The target is a DUF1540 domain-containing protein from Aminipila: MPALQCTVVPCSYNEKGCCCRPSIQVKGQTAHVSTDTACQSFAEKTQNQMISGVQYHSPNQSLSVDCDAHRCVYNKDQKCSAESVAINYGYSGTECSSFKQS

The starting binder is an antibody Fv: VH: QVQLVQSGAEVKKPGASVKVSCKAFGYTFTSGNMHWVRQAPGQGLEWVGWIRIVLDETRYAQKFQGRVTMTRDTSISTAYMELSRLRSDDTAVYYCARPSRETRHGLDSWGQGTMVTVSS VL: DIQMTQSPSSVSASVGDRVTIACQASQYIEDYLNWYQQRPGKAPQLLIYKASTLHSGVPSRFSGSGSGTDFTLTINSLQPEDFATYYCQQTFSKRYTFGGGTKLEIK

Predicted structure:
């Protein structure tokens, strides 16, 4: 499971650069560069998350990354095989900054 | 340099639709988002939405949800905004604008604006 | 949606004055705050992004500060070309919002 760094502070699952989800989905089926990818598990912070009791509330330093970016060198059978993954909130939105095209 | 060139002014009747185009020059069109921002005469800026070009993903301001559609044609580097069921209070200048990687989310390139007038 | 409240709605000042414009977010937005200048009849232009970073080509008399919910734009030594309307904008949410604007007028 990759180590995760996530700078997406607006995400309800972000805690101190970690993700509280046990797994994330990365969308990038047509990606050629990192800005063509997105974290599909991103959820905006809302007051309802605090009221409803967040399902995932323990931050993980490593987690499962499911990914459809088939051009990424780290994609093995729609799973990320990288040692570490960085998710950033870039100018197009969320992105996997560890994406590397083969 | 980055340049955004919009379609010309439109005059529409209430209930009609308008489709504004924004042709991009000077950068890789697929590498980012295109935003639409409107401004009614004498009023402030109002964000309408964005389209993430490569993913064909959109996000609209809540007040426009159900009335606005943002699309693009990557073969001609052109983004579109269509607003339906027009009302007189939709009279505004409509801008396309984009961020660069440097500015993160700051809209550092703007089209010239398209005046849309809705009158009976 | 995140509401952005600008104050004042207008300000009168003279060339050479120092002006501050406030912008307040309805929730925490970290530094996801931009400032724009709009001269009459023109498209807006980006002044500041990431709350305090000057965009390329923006004069150093402009500065931005703040984090979280409270932000300011400061213009030192006003010039004639600075008489315009200024807007803040949050980008913390995927649904961006602008402040209502502050019109800076010559006294």
């Amino acid at each position: 499971m990759p180590a995760l760094q996530c700078t997406v502070v607006p995400c309800s699952y972000n805690e101190k650069g970690c993700c509280c989800r046990p797994s994330i989905q990365v969308k990038g089926q047509t990606a050629h560069v990192s800005t063509d990818t997105a974290c599909q598990s991103f959820a905006e912070k809302t007051q309802n998350q605090m009221i409803s009791g967040v399902q995932y509330h323990s931050p993980n330093q490593s987690l499962s990354v499911d990914c459809d970016a088939h051009r990424c060198v780290y994609n093995k059978d729609q799973k990320c095989s990288a040692e570490s993954v960085a998710i950033n909130y870039g100018y197009s939105g969320t992105e996997c900054s560890s994406f590397k095209q083969s | 340099q980055v340049q955004l060139v919009q379609s010309g002014a439109e005059v529409k009747k209430p209930g009609a639709s308008v489709k504004v185009s924004c042709k991009a020059f000077g950068y890789t069109f697929t590498s980012g988002n295109m935003h639409w921002v409107r401004q009614a005469p004498g009023q402030g800026l109002e964000w309408v939405g964005w389209i993430r070009i490569v993913l064909d993903e959109t996000r609209y301001a809540q007040k426009f949800q159900g009335r606005v559609t943002m699309t693009r044609d990557t073969s001609i580097s052109t983004a579109y905004m269509e607003l339906s069921r027009l009302r007189s209070d939709d009279t505004a200048v409509y801008y396309c604008a984009r961020p660069s990687r440097e500015t993160r989310h700051g809209l550092d390139s703007w089209g010239q604006g398209t005046m849309v007038t809705v009158s009976s | 949606d995140i509401q952005m409240t600008q104050s004042p709605s207008s300000v009168s000042a003279s060339v050479g004055d120092r002006v501050t414009i406030a912008c307040q977010a309805s929730q925490y937005i970290e530094d996801y705050l931009n400032w724009y200048q709009q001269r009459p009849g023109k498209a807006p232009q980006l002044l500041i992004y990431k709350a305090s970073t000057l965009h390329s080509g923006v004069p150093s008399r402009f500065s931005g500060s703040g984090s979280g919910t409270d932000f300011t734009l400061t213009i030192n030594s006003l010039q004639p070309e600075d008489f315009a309307t200024y807007y803040c904008q949050q980008t913390f949410s995927k649904r961006y919002t602008f402040g209502g604007g502050t019109k800076l007028e010559i006294k």

Residues are numbered sequentially along each chain, not by an antibody convention. The site consists mostly of loops and includes target V9 and P10, K27, T35 to A38, F42, E44 and the stretch from Y89 to T94. Initially, the heavy chain meets the segments around target T35 and Y91 and forms a salt bridge with target E44, while the light chain covers target V9, P10, F42, E44 and Y89. The structures, and the binding outcomes based on them, are computed rather than measured. Each trial is compared with the working design, the best so far.

## Trial 1

In the modelled complex, the variant with heavy-chain N33→I and R52→Y binds far less favorably than the starting design. Originally, both side chains hydrogen-bond to the backbone of target S92, and the arginine also bonds to that of target T35, T37 and T94. The variant cannot be placed reliably, but isoleucine and tyrosine probably offer too few donors for this network. Neither change is kept.

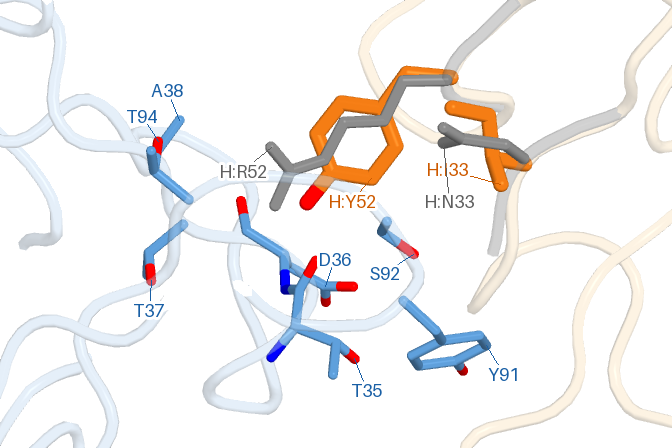
Heavy-chain R52→Y and N33→I, laid onto the earlier pose near target T35, T37, S92 and T94, with old side chains gray, new ones orange and target residues blue. Here and below, any dashes link polar atoms that lie close in one sampled model; some don't hold up in repeat predictions, and the text doesn't count them.

## Trial 2

The predicted effect of heavy-chain V54→A with light-chain K94→F on binding is favorable. The alanine gives up most of the valine's contact with target D36. The phenylalanine keeps the lysine's contacts with target F42 and E44 and also reaches target Y89 and G93, suggesting that a nonpolar group suits this partly aromatic patch. Both changes enter the working design, although their contributions cannot be separated.

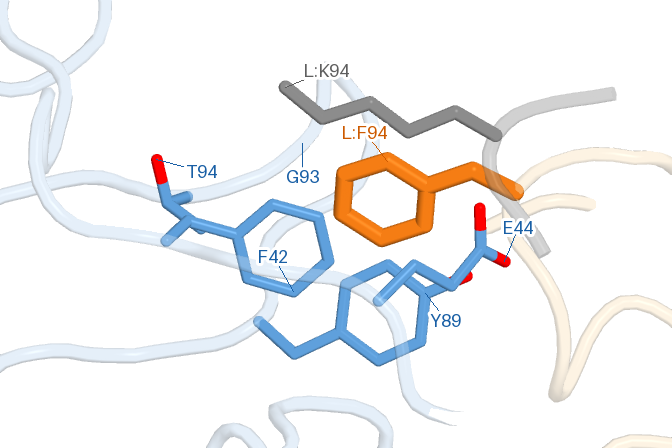
Light-chain K94→F beside target F42, E44, Y89 and G93.

## Trial 3

According to the prediction, heavy-chain N33→P, R52→K and R101→P make the binder much worse at holding the target. The lysine preserves the arginine's bonds to the target backbone, and heavy-chain P101 still rests against target Y91. Heavy-chain P33, having no donor, loses the bond to target S92, while bonds to target Y91 and E44 disappear elsewhere. These losses may explain the result, and the variant is discarded.

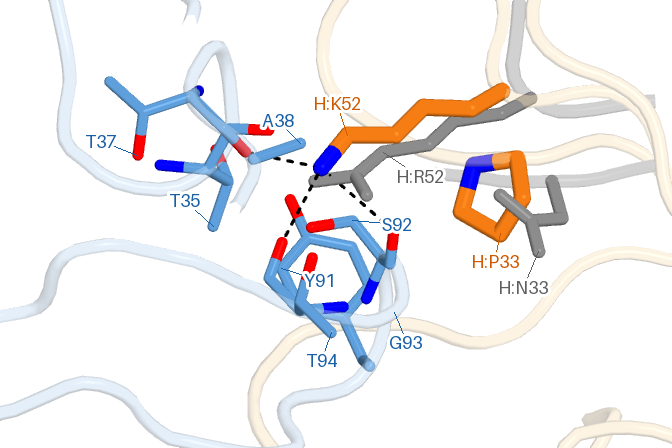
Heavy-chain R52→K and N33→P near target T35, T37, Y91 and S92.

## Trial 4

With heavy-chain H105→N and light-chain R95→K, the binder is expected to bind less strongly. Asparagine retains the histidine's hydrogen bond to the backbone of target G90 but not its packing against target Y89 and Y91, so the ring may matter. Light-chain position 95 only grazes the target in either form. Contacts gained elsewhere, including a salt bridge to target E95, do not rescue the pair, which is dropped.

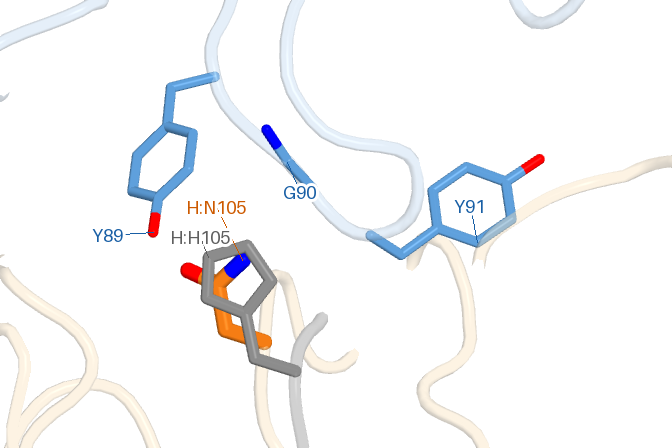
Heavy-chain H105→N beside target Y89, G90 and Y91.

## Trial 5

Heavy-chain R101→M and H105→Y produce much weaker predicted binding. In the working design, both positions lie against target Y91, and the histidine also engages target Y89 and G90. Tyrosine may be too large to take over that role, but no dependable pose emerges to show the cause. The working design stands.

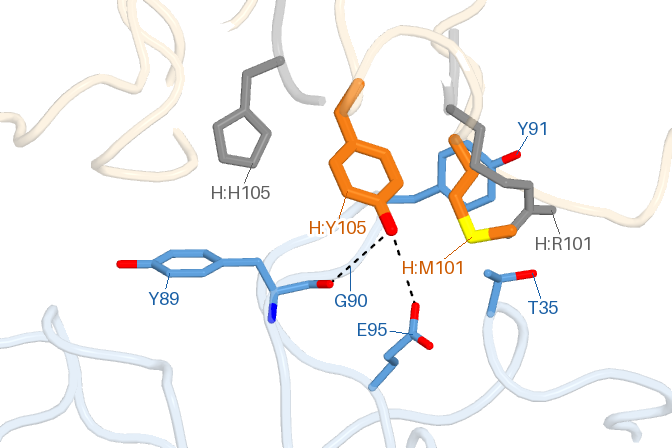
Heavy-chain H105→Y and R101→M near target Y89, G90, Y91 and E95.

## Trial 6

Light-chain F94→K and Y96→L are computed to destabilize the complex. Returning to lysine preserves the contacts with target F42 and E44 but gives up target Y89 and G93, and the leucine loses the tyrosine's faint contact with target Y89. Reduced coverage there plausibly outweighs new light-chain packing against target V9 and P10. Neither change is retained.

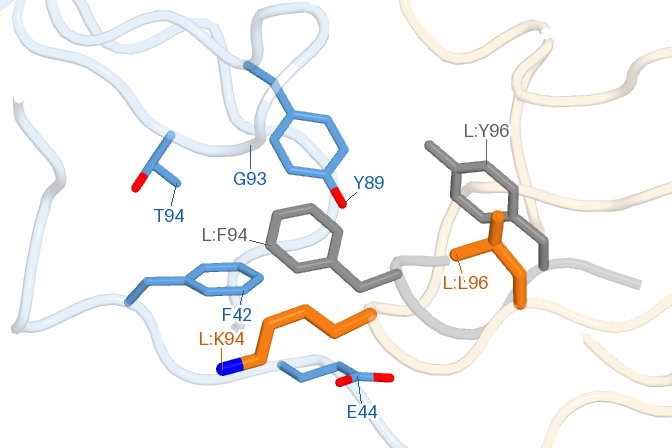
Light-chain F94→K and Y96→L near target F42, E44, Y89 and G93.

## Trial 7

In the modelled complex, the variant with heavy-chain R52→K and R101→P and light-chain F94→M binds more favorably than the working design. The lysine bonds to the backbone of target S92 as well as T35, T37 and T94, and the proline maintains contact with target Y91. The flexible, nonpolar methionine settles among target P10, F42 and Y89.

All three changes are carried forward. Trial 3 shares the two heavy-chain changes, so the contrast points to harm from heavy-chain P33, benefit from light-chain M94, or both.

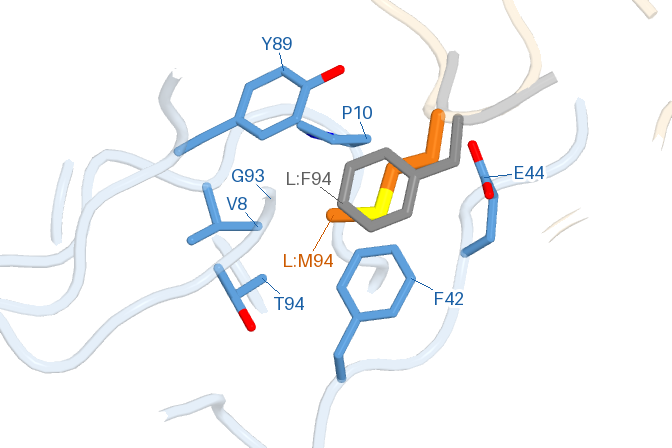
Light-chain F94→M among target P10, F42, E44 and Y89.

## Trial 8

Heavy-chain S31→T with P101→E has essentially no predicted effect on binding. The threonine only brushes target T35 and Y91, where the serine makes backbone hydrogen bonds, and the glutamate lies against target Y91 as the proline does. Both positions appear to allow some variation, although opposing effects could cancel. The working design is unchanged.

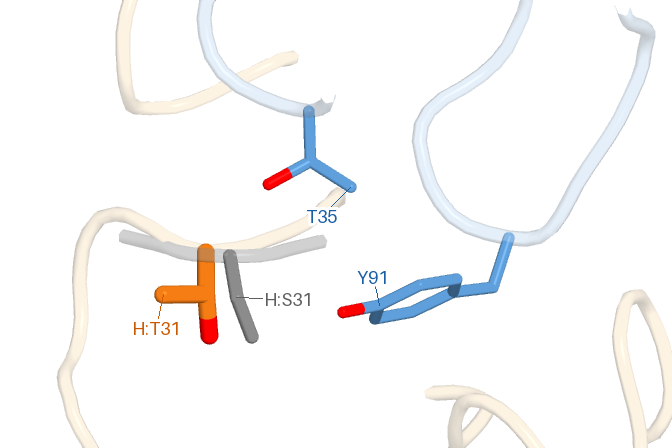
Heavy-chain S31→T beside target T35 and Y91.

## Trial 9

According to the prediction, heavy-chain P101→L and light-chain Y32→W leave the binder far less able to hold the target. Leucine still meets target Y91, whereas tryptophan keeps target Y89 but loses target V9. Heavy-chain N33 and R104 both lose their backbone bonds to target Y91, and heavy-chain K52 loses its bond to target T35. The bulkier pair may displace the surrounding loops, and it is not kept.

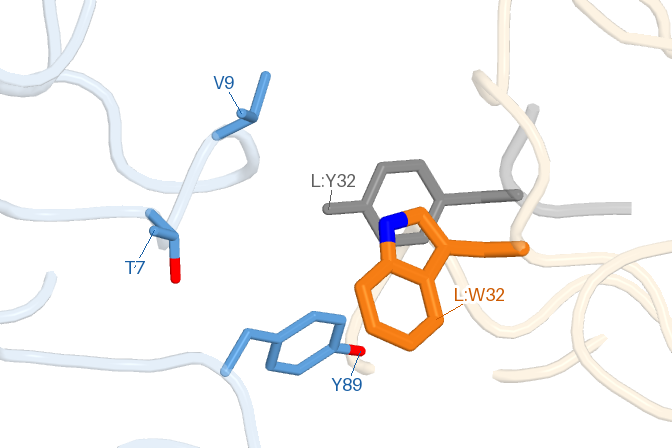
Light-chain Y32→W near target T7, V9 and Y89.

## Trial 10

If the binder carries heavy-chain R104→F and light-chain T91→F, it is expected to bind less strongly. Heavy-chain position 104 loses its backbone-to-backbone bond with target Y91, and the new ring makes little contact in return. Light-chain position 91 keeps its backbone bond to target Y89, but the one from nearby light-chain S93 disappears. Added bulk may disturb these main-chain contacts, and both changes are dropped.

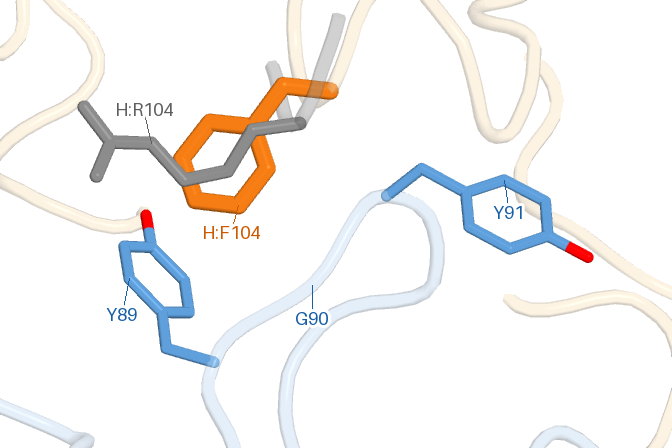
Heavy-chain R104→F beside target Y89, G90 and Y91.

## Trial 11

Heavy-chain G32→L and K52→H produce weaker predicted binding. Of the lysine's bonds to the target backbone, the shorter histidine retains only that to T35. The leucine adds packing against target Y91, but its neighbors, heavy-chain S31 and N33, lose their backbone bonds to that residue. The lost bonds seem to outweigh the gains, which include a salt bridge to target K27. The variant is set aside.

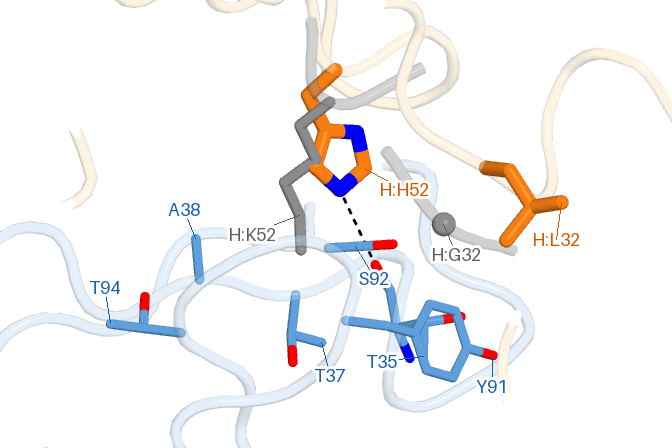
Heavy-chain K52→H and G32→L near target T35, T37, Y91, S92 and T94.

## Trial 12

Heavy-chain R104→G and light-chain Y96→R are computed to stabilize the complex. Glycine preserves the backbone bond to target Y91, a contact that needs no side chain. The new light-chain arginine hydrogen-bonds to target Y89, which the tyrosine scarcely reaches. Light-chain F92 also gains a backbone bond to target Y89, and heavy-chain E57 forms a salt bridge with target K27. This richer polar network may account for the gain, and both changes join the working design.

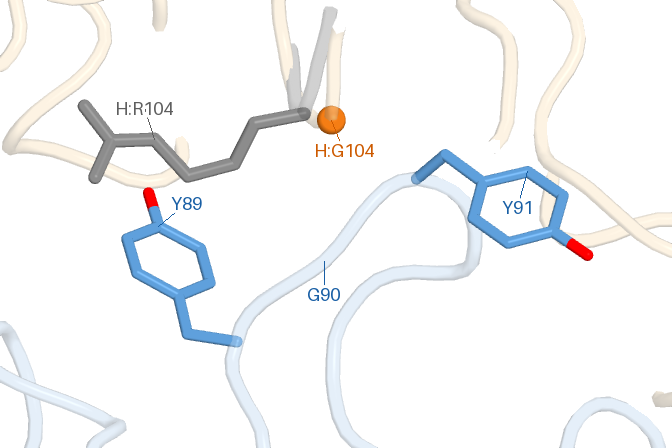
Heavy-chain R104→G beside target Y89, G90 and Y91.

## Trial 13

In the modelled complex, the variant with light-chain T91→Q and R95→G binds far less favorably than the working design. The changed residues keep their own contacts, which therefore do not explain the result. Between them, however, light-chain F92 and S93 lose hydrogen bonds to target Y89 and E44, respectively, suggesting an altered or looser CDR-L3 loop. Neither change is kept.

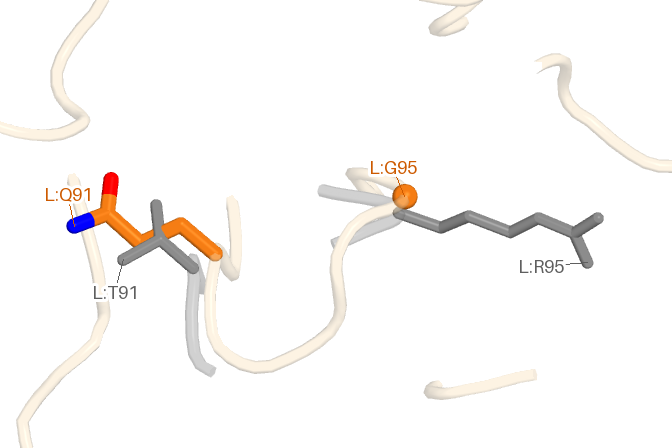
Light-chain T91→Q and R95→G, with no target residue close enough to be drawn.

## Trial 14

The predicted effect of heavy-chain L55→H with P99→W on binding is strongly unfavorable. In the working design, the leucine nestles against target K27, D36, T37 and A38, and the proline against target Y91. A polar ring and a much larger side chain may fit these places poorly, though the variant's pose is too uncertain to tell. The pair is discarded.

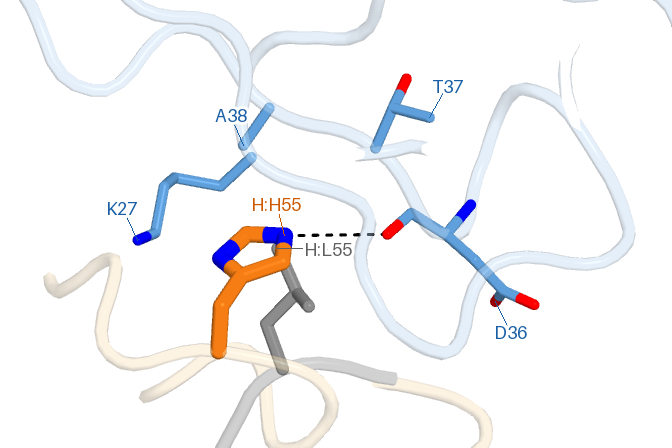
Heavy-chain L55→H near target K27, D36, T37 and A38.

## Trial 15

According to the prediction, heavy-chain K52→R and S100→P make the binder much worse at holding the target. Arginine bonds to the same target backbone positions as lysine, and the proline, like the serine, hardly meets target Y91. The losses lie elsewhere, in heavy-chain contacts from N33 to target Y91, L55 to target A38 and E57 to target K27. Either change could be shifting the loops, and neither is retained.

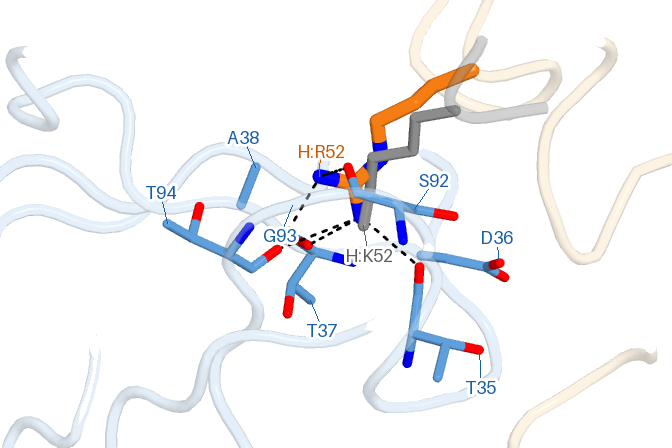
Heavy-chain K52→R near target T35, T37, S92 and T94.

## Trial 16

With light-chain Y32→R and M94→E, the binder is expected to bind much less strongly. The original side chains together cover target V9, P10, F42, E44 and Y89. No trustworthy pose is found for the variant, but charges probably suit this largely nonpolar surface poorly, and the glutamate could repel target E44. The working design stands.

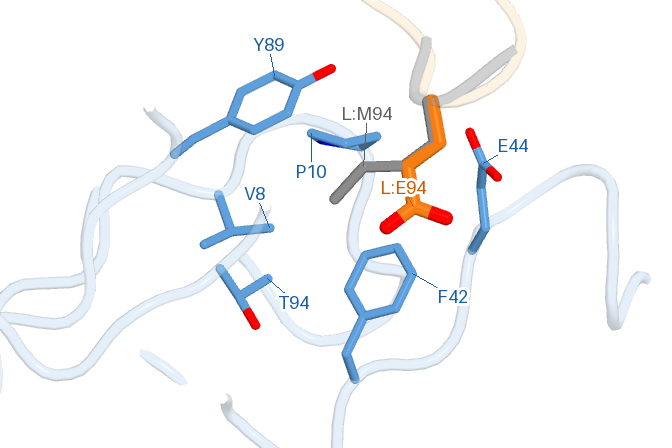
Light-chain M94→E, laid onto the earlier pose near target P10, F42, E44 and Y89.

## Trial 17

Heavy-chain K52→W and light-chain F92→M produce much weaker predicted binding. Methionine reproduces the phenylalanine's contacts with target V9 and Y89. Tryptophan loses all of the lysine's hydrogen bonds, and heavy-chain A54 and L55 no longer rest against target D36. The tryptophan is thus the likelier cause, though it is not tested alone. Both changes are dropped.

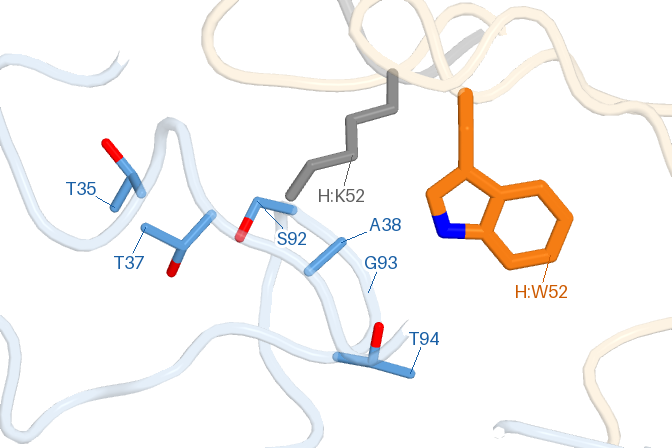
Heavy-chain K52→W near target T35, T37, S92, G93 and T94.

## The final design and the target's preferences

The best design overall is the one from trial 12: VH: QVQLVQSGAEVKKPGASVKVSCKAFGYTFTSGNMHWVRQAPGQGLEWVGWIKIALDETRYAQKFQGRVTMTRDTSISTAYMELSRLRSDDTAVYYCARPSPETGHGLDSWGQGTMVTVSS VL: DIQMTQSPSSVSASVGDRVTIACQASQYIEDYLNWYQQRPGKAPQLLIYKASTLHSGVPSRFSGSGSGTDFTLTINSLQPEDFATYYCQQTFSMRRTFGGGTKLEIK

It differs from the start by heavy-chain R52→K, V54→A, R101→P and R104→G and by light-chain K94→M and Y96→R. It is predicted to bind far better than the starting design, and its interface is modelled with confidence.

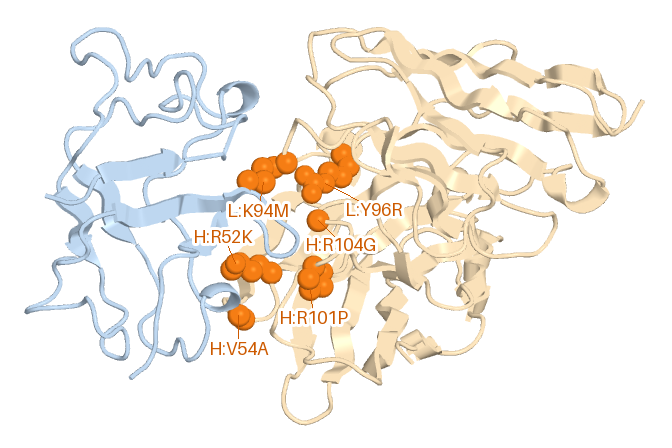
The whole final complex, with the target pale blue, the binder pale orange and the side chains that differ from the start as orange spheres.

On the heavy chain, the predictions favor a slender, positively charged donor at position 52, facing the backbone of target T35, T37, S92 and T94. Lysine fills this role in the best design, and arginine can make the same bonds. Around target Y89 to Y91, the favored arrangement combines compact packing from heavy-chain P99, P101 and H105 with backbone bonds from heavy-chain N33 and G104. Heavy-chain L55 supplies nonpolar contact beside target A38, while heavy-chain E57 and R59 complement the charges of target K27 and E44.

On the light chain, the predictions favor a nonpolar residue such as methionine at position 94, among target P10, F42 and Y89. They also favor keeping light-chain Y32 and F92 against target V9, and placing a long donor such as arginine at light-chain position 96 to reach target Y89.

The predictions argue against aromatic rings at heavy-chain position 52, replacing heavy-chain N33 or H105, and charges at light-chain positions 32 and 94. They also discourage extra bulk around target Y89 to Y91, and changes likely to reshape a loop, such as heavy-chain S100→P or light-chain R95→G. Because every trial combines changes, these preferences for individual positions remain inferences.